Editing a nanobody against a Mycobacteriales helix-turn-helix regulator

The target is a helix-turn-helix transcriptional regulator from Mycobacteriales.

Target sequence: MTIKKAQLGRVDVRRFNIEEVAGIIGTSPSAVREMHKYGRGPVMYLLGKRLVCDEADLVAWVDRQKAKTARGELADQFRDPAEIDGAA

Starting nanobody, numbered sequentially and not by an antibody scheme: QVQLQESGGGLVQPGGSLRLSCAASGRTISTDNMSWFRQAPGKEREFVAVAPGLGGGPFYADSVQGRFTVSRDDAKNTVYLQMNSLKPEDTAVYYCAIFIVPTTSGIAAYWGQGTQVTVSA

Co-folded model of the target and the binder:
Amino acid sequence: MTIKKAQLGRVDVRRFNIEEVAGIIGTSPSAVREMHKYGRGPVMYLLGKRLVCDEADLVAWVDRQKAKTARGELADQFRDPAEIDGAA
Amino acid sequence: QVQLQESGGGLVQPGGSLRLSCAASGRTISTDNMSWFRQAPGKEREFVAVAPGLGGGPFYADSVQGRFTVSRDDAKNTVYLQMNSLKPEDTAVYYCAIFIVPTTSGIAAYWGQGTQVTVSA
């Protein structure tokens, strides 16, 4: 049996629920829900009744936090110019 | 090669206390978000607490806030969950987890084997 249609329909796309997102980014599930409510968190969407976050979108959100807030040696090259001006 | 080993579970009466430990090896955890999750029979695994590696916490699920305390001892590469005022609904297998968020390659998750906590009269 080389290929089945059902196996071709299965995609190994890691999705995280709110509770997993909370553990990953180091906060509570209620804080994740609040971030989503106000458009500040990682991209999340409803899949049926469940609010979910694709792995790529979570990684992208982490990268944006780095771009906004990074400090340390040579970190300014990664920060948004508007954030640098506001922080000075 | 990252391994997590939970210990400290057991049988306890309602109102009692237990302290869980999660010892990590193969990785220094001082900057990692170290989480506790639990799973009761017939239920989905749920978040309990997180000890963030870079400050800002700890944070708790609403159901355990005020009763559970997570802490870390980075010198021992270990995270703890102190559980006080235990209730029958706290009965579950408790898991320790590390989530590692690389900048470009995705998220690695490491889970311990779990330790059983049973709260019954």

All structures and outcomes here come from computation, and none was measured in an experiment.

The first trial is V101A/G106S/I107V, all in the binder's CDR3. Val101 rests against the target's Val62, and Gly106 grazes its Glu55 and Val59. Ile107 nestles among the target's Phe16, Ile24, Glu55, Leu58 and Val59, with backbone hydrogen bonds to Arg14 and Glu55. For this variant, the predicted strength of binding shrinks. It has no reliable placement on the target, perhaps because shorter side chains at 101 and 107 underfill a greasy patch.

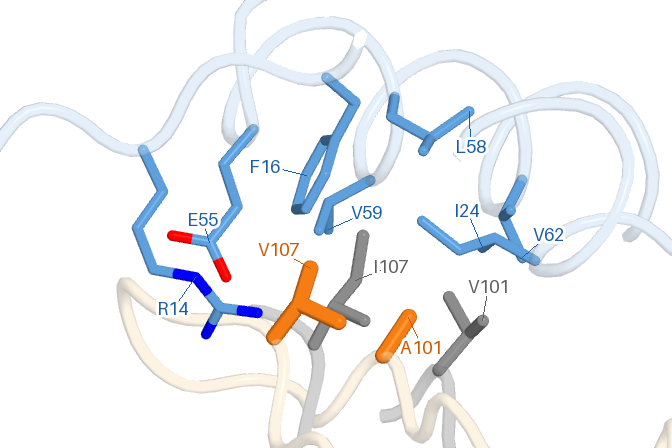
I107V and V101A, laid onto the earlier pose near the target's Phe16, Ile24 and Val62, with old side chains gray, new ones orange and target residues blue. Each close-up shows one of several predicted models, with close polar atoms joined by dashes; a bond that most other predictions lack is treated as absent in the text.

Next comes P52A/G106H/I107Y, which changes Gly106 and Ile107 again, along with CDR2's Pro52, a residue that just brushes the target's Gly26. If these edits are introduced into the binder, binding is expected to weaken. The modelled pose is uncertain. Tyrosine may be too long and polar for the isoleucine's niche, though any of the three edits could be responsible.

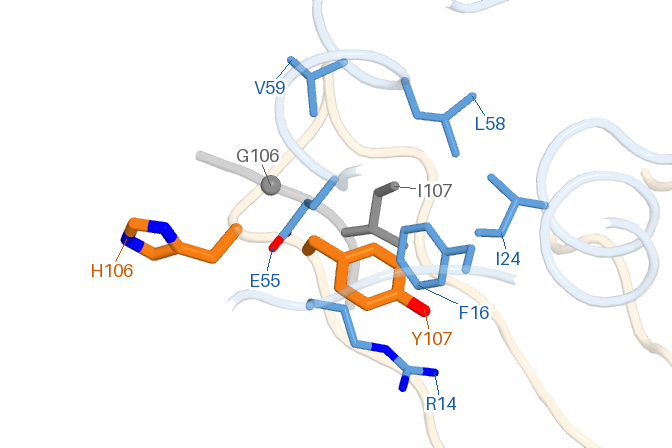
I107Y and G106H near the target's Phe16, Ile24, Glu55 and Val59.

F59K/F99M/I107F replaces Ile107 and two binder aromatics. Phe59 lies over the target's Gly26, Thr27 and Ser28 loop, and Phe99 covers its helical Gly23 and Ile24. The computed verdict is severe impairment, with no dependable pose. Glycines leave exposed backbone that flat rings cover well, so flexible lysine and methionine are plausibly poor substitutes.

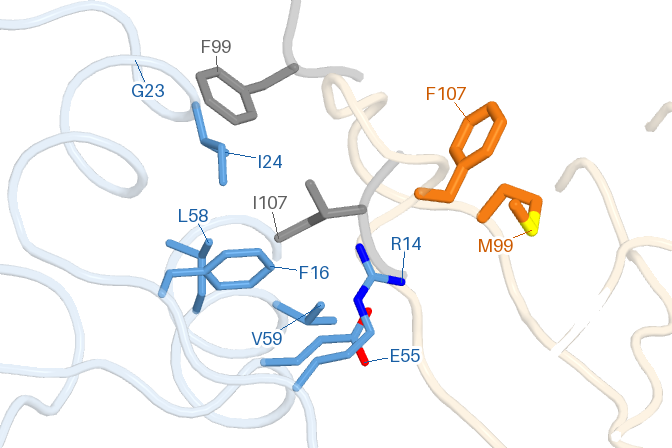
I107F and F99M near the target's Phe16, Gly23, Ile24 and Leu58.

A109D changes a CDR3 alanine that only skims the target's Arg14. Introduce it and what you get is a predicted improvement in binding. Asp109 forms a salt bridge with Arg14, and the binder's Pro52 settles against the target's Gly26. The likely gain comes from giving a nearby positive charge a partner that alanine cannot supply. This becomes the best design so far.

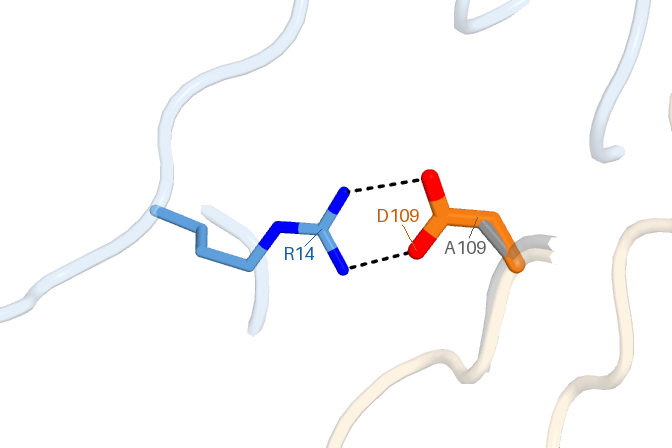
A109D beside the target's Arg14.

In F99S/T103N, the binder gives up the ring over the target's Gly23 and Ile24, plus a threonine at the fringe of the target's Val59, Asp63 and Lys66. Grafting the pair onto the best design so far greatly loosens its predicted grip. No trustworthy pose emerges. I suspect Ser99, which is far too small and polar to replace that ring, but the edits are not tested separately.

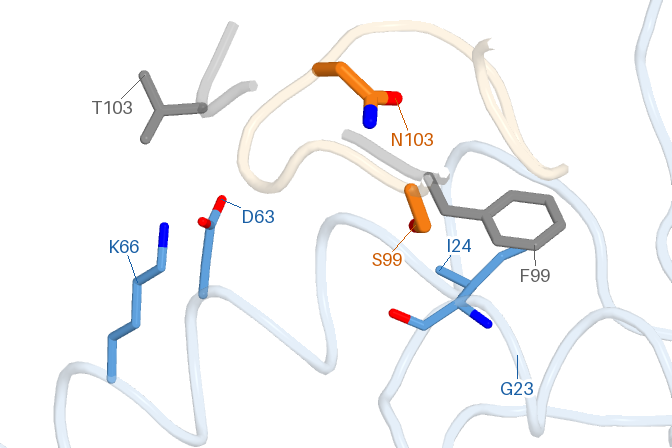
T103N and F99S, laid onto the earlier pose near the target's Gly23, Ile24, Asp63 and Lys66.

G106D/D109N alters the binder glycine next to the target's Glu55 and the aspartate paired with its Arg14. For this variant, computed binding strength drops sharply. Asp106 presses against the similarly charged Glu55, while Asn109 offers Arg14 a hydrogen bond in place of the salt bridge. The binder's Phe47 also loses contact with the target's Ala22, Gly23 and Ser28. Added repulsion and lost attraction probably both contribute.

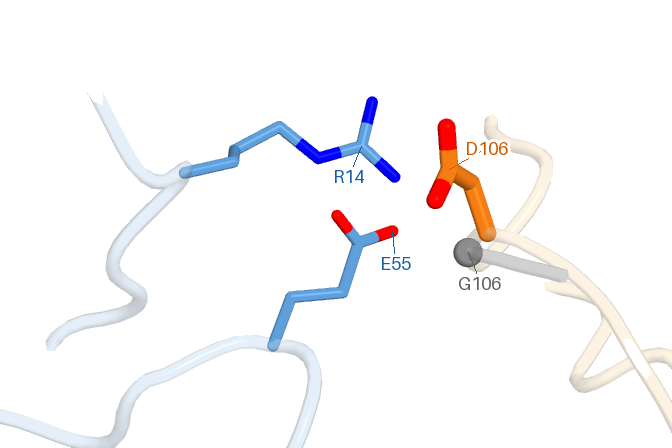
G106D near the target's Glu55 and Arg14.

F99Y/I107W enlarges both the binder's ring over the target's Gly23 and Ile24 and its isoleucine between the target's Phe16 and Leu58. If these edits go in, binding is predicted to weaken a great deal. The complex cannot be modelled with confidence. These neighboring sites may have little room for an extra hydroxyl and a bulky indole.

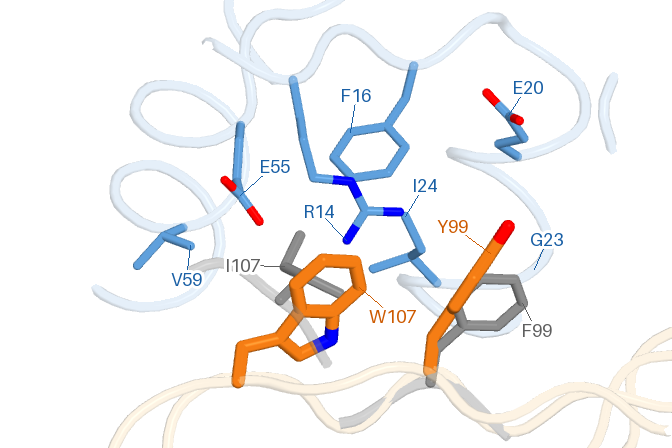
I107W and F99Y, laid onto the earlier pose near the target's Phe16, Glu20, Gly23 and Ile24.

N33Y/V101Q involves CDR1's Asn33, which hydrogen bonds to the backbone of the target's Ile24 and touches Gly26, and the binder valine against the target's Val62. The predicted verdict is major impairment, and the binder's placement is unclear. Tyrosine could crowd the target's backbone, while glutamine would bring a polar group to a hydrophobic contact.

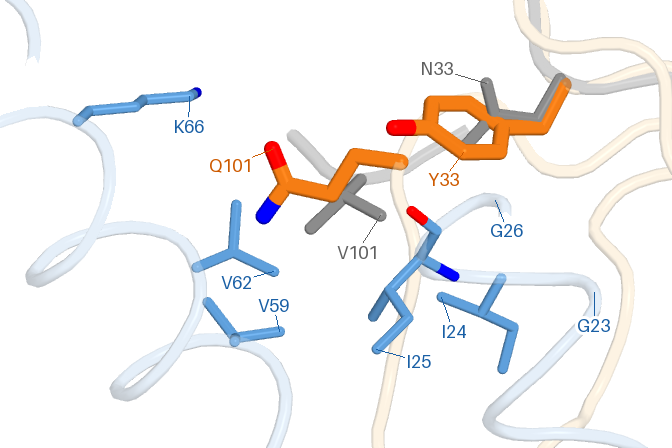
V101Q and N33Y, laid onto the earlier pose near the target's Ile24, Gly26 and Val62.

V50P/F59N changes two CDR2 residues that lie against the target's Gly26 and Thr27, with Phe59 also reaching Ser28. Introduce them and you get a steep decline in predicted binding. There is no credible pose to inspect. Proline may distort the binder's strand, and asparagine offers much less surface for covering the target's loop.

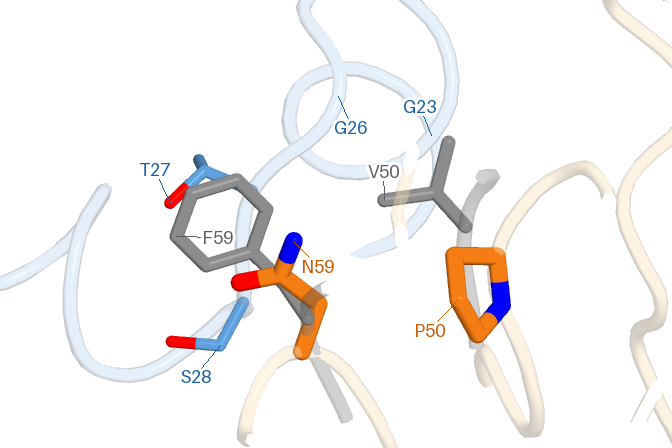
F59N and V50P near the target's Gly26, Thr27 and Ser28.

N33P changes only the binder asparagine that contacts the target's Gly26 and the backbone of Ile24. Putting it into the best design so far loosens the modelled grip. Pro33 still touches Gly26, but the hydrogen bond is gone, and the binder's Phe47 slips off the target's Gly23 and Ser28. The cost may lie as much in proline's rigidity shifting the fit as in the missing bond.

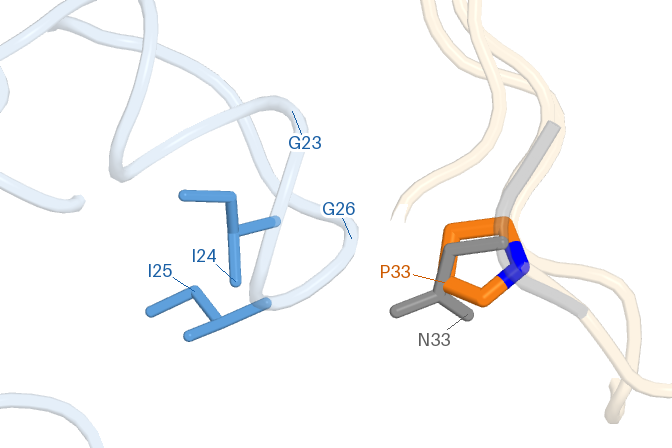
N33P near the target's Ile24 and Gly26.

P52W/G106Q adds bulk at the binder proline resting on the target's Gly26 and at the glycine beside its Glu55. For this variant, expected binding strength falls. Yet Trp52 touches the target's Ile25 and Gly26 and hydrogen bonds to the Gly26 backbone, and Gln106 leans on Glu55. These contacts don't explain the loss, although the CDR3 loop may need glycine's flexibility.

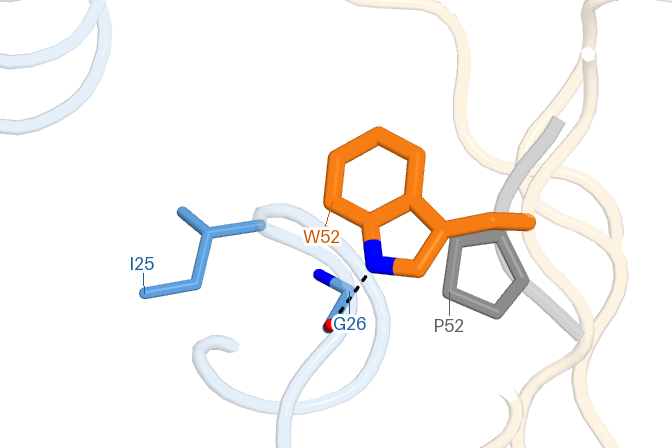
P52W beside the target's Ile25 and Gly26.

P52Y/S105I/D109Q replaces the same proline, a binder serine that grazes the target's Val59, and the aspartate paired with the target's Arg14. If these are introduced, modelled binding becomes much weaker. The pose is unreliable. Neutral glutamine cannot keep the salt bridge, which is a likely cost, and the larger residues at 52 and 105 may add to it.

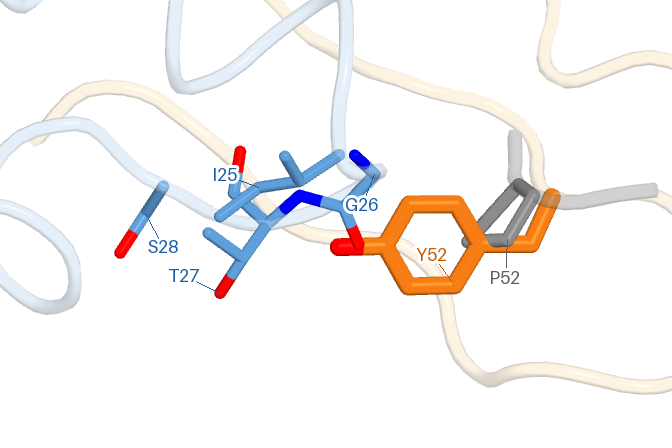
P52Y, laid onto the earlier pose near the target's Ile25, Gly26, Thr27 and Ser28.

P102E/T103R changes adjacent CDR3 residues, both in light contact with the target's Val59, with Thr103 also near its Asp63 and Lys66. The computed verdict is improvement. Arg103 lies against Asp63 and forms a salt bridge with it, despite the positive Lys66 nearby. Glu102 still only brushes Val59, and the binder's Pro52 eases away from the target's Gly26. The new charge pair is the likeliest explanation, though it is not isolated. Both edits join A109D in the best design so far.

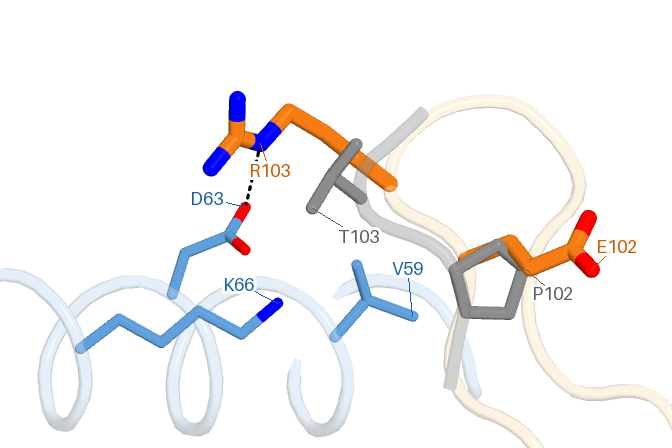
T103R and P102E near the target's Val59, Asp63 and Lys66.

In P52N/P58T/E102S, the binder's Pro52 and Glu102 start with marginal contacts to the target's Gly26 and Val59 respectively, and Pro58 has no consistent contact. Introduce these edits and predicted binding improves. Asn52 sits against Gly26 and hydrogen bonds to its backbone, Thr58 stays out of contact, and Ser102 remains peripheral. The binder's Asn33 loses its hold on the target's Ile24 and Gly26. A compact amide at 52 may suit this loop, but tryptophan also bonded to that backbone, so the other edits could matter too. All three are carried forward.

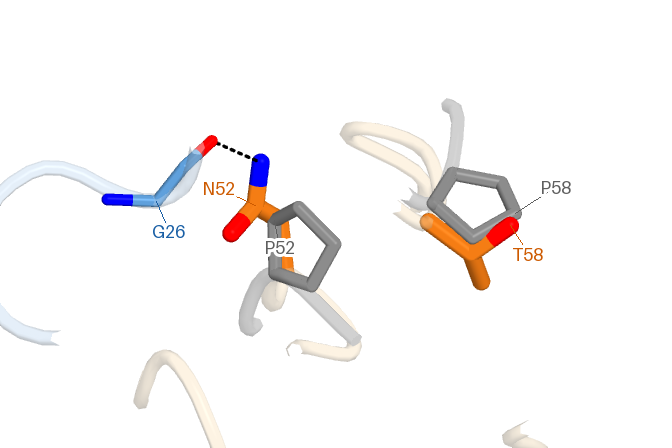
P52N and P58T, with the target's Gly26.

R103W/T104H/I107W replaces the binder arginine paired with the target's Asp63, a threonine with no lasting contact, and the isoleucine in the hydrophobic niche. Grafting these onto the best design so far drastically loosens its computed grip. Neither Trp103 nor His104 holds onto the target. Trp107 touches the target's Arg14, Phe16, Ile24 and Glu55, but the backbone hydrogen bonds and the contacts with Leu58 and Val59 disappear. The indole probably cannot sit as isoleucine does, compounding the lost salt bridge.

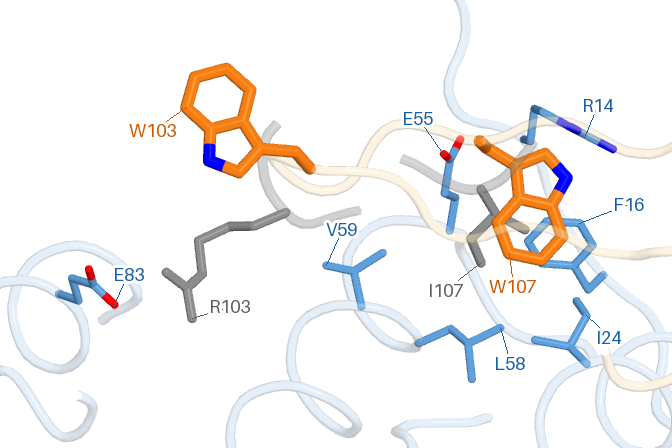
I107W and R103W near the target's Arg14, Phe16, Glu55 and Leu58.

S102Y changes the binder serine that skims the target's Val59. For this variant, the predicted strength of binding persists at about the same level. Tyr102 reaches Arg79, Asp80 and Pro81 near the target's C terminus, and the binder's Ser105 gains a hydrogen bond to Asp80. If that tail is mobile, holding it may cost as much as the contacts return. Ser102 stays.

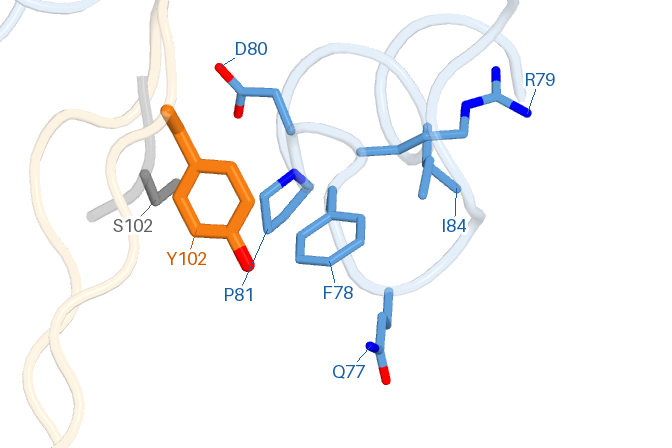
S102Y near the target's Arg79, Asp80 and Pro81.

The overall best design carries P52N/P58T/P102S/T103R/A109D relative to the start. It is predicted to bind far better, with a confidently modelled interface.

Final sequence: QVQLQESGGGLVQPGGSLRLSCAASGRTISTDNMSWFRQAPGKEREFVAVANGLGGGTFYADSVQGRFTVSRDDAKNTVYLQMNSLKPEDTAVYYCAIFIVSRTSGIADYWGQGTQVTVSA

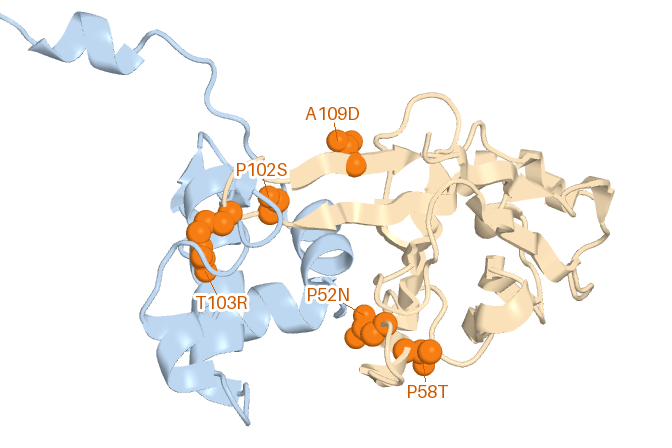
The whole final complex, with the target pale blue, the binder pale orange and side chains that differ from the start as orange spheres.

For this target, the predictions favor keeping the hydrophobic center and adding complementary charges around it. The binder's Ile107 fills the niche formed by the target's Phe16, Ile24, Leu58 and Val59, with Val101 alongside at the target's Val59 and Val62. The binder's Phe99, Phe59 and Val50 cover the target from Gly23 to Ser28. Every variant changing these positions fares worse, although always with other edits present. The framework contacts are untested: the binder's Phe37 and Phe47 meet the target's helix around Glu19, and its Glu44 pairs with the target's Arg50.

At the edges, the predictions favor an acid at binder position 109 facing the target's Arg14, the only gain traced to a single edit. They also favor arginine at 103 facing the target's Asp63, and asparagine at 52 by the target's Gly26 backbone. Position 102 appears tolerant. They argue against large aromatics at 107, proline at 33, neutralizing either new salt bridge, and replacing Gly106, particularly with an acid next to the target's Glu55.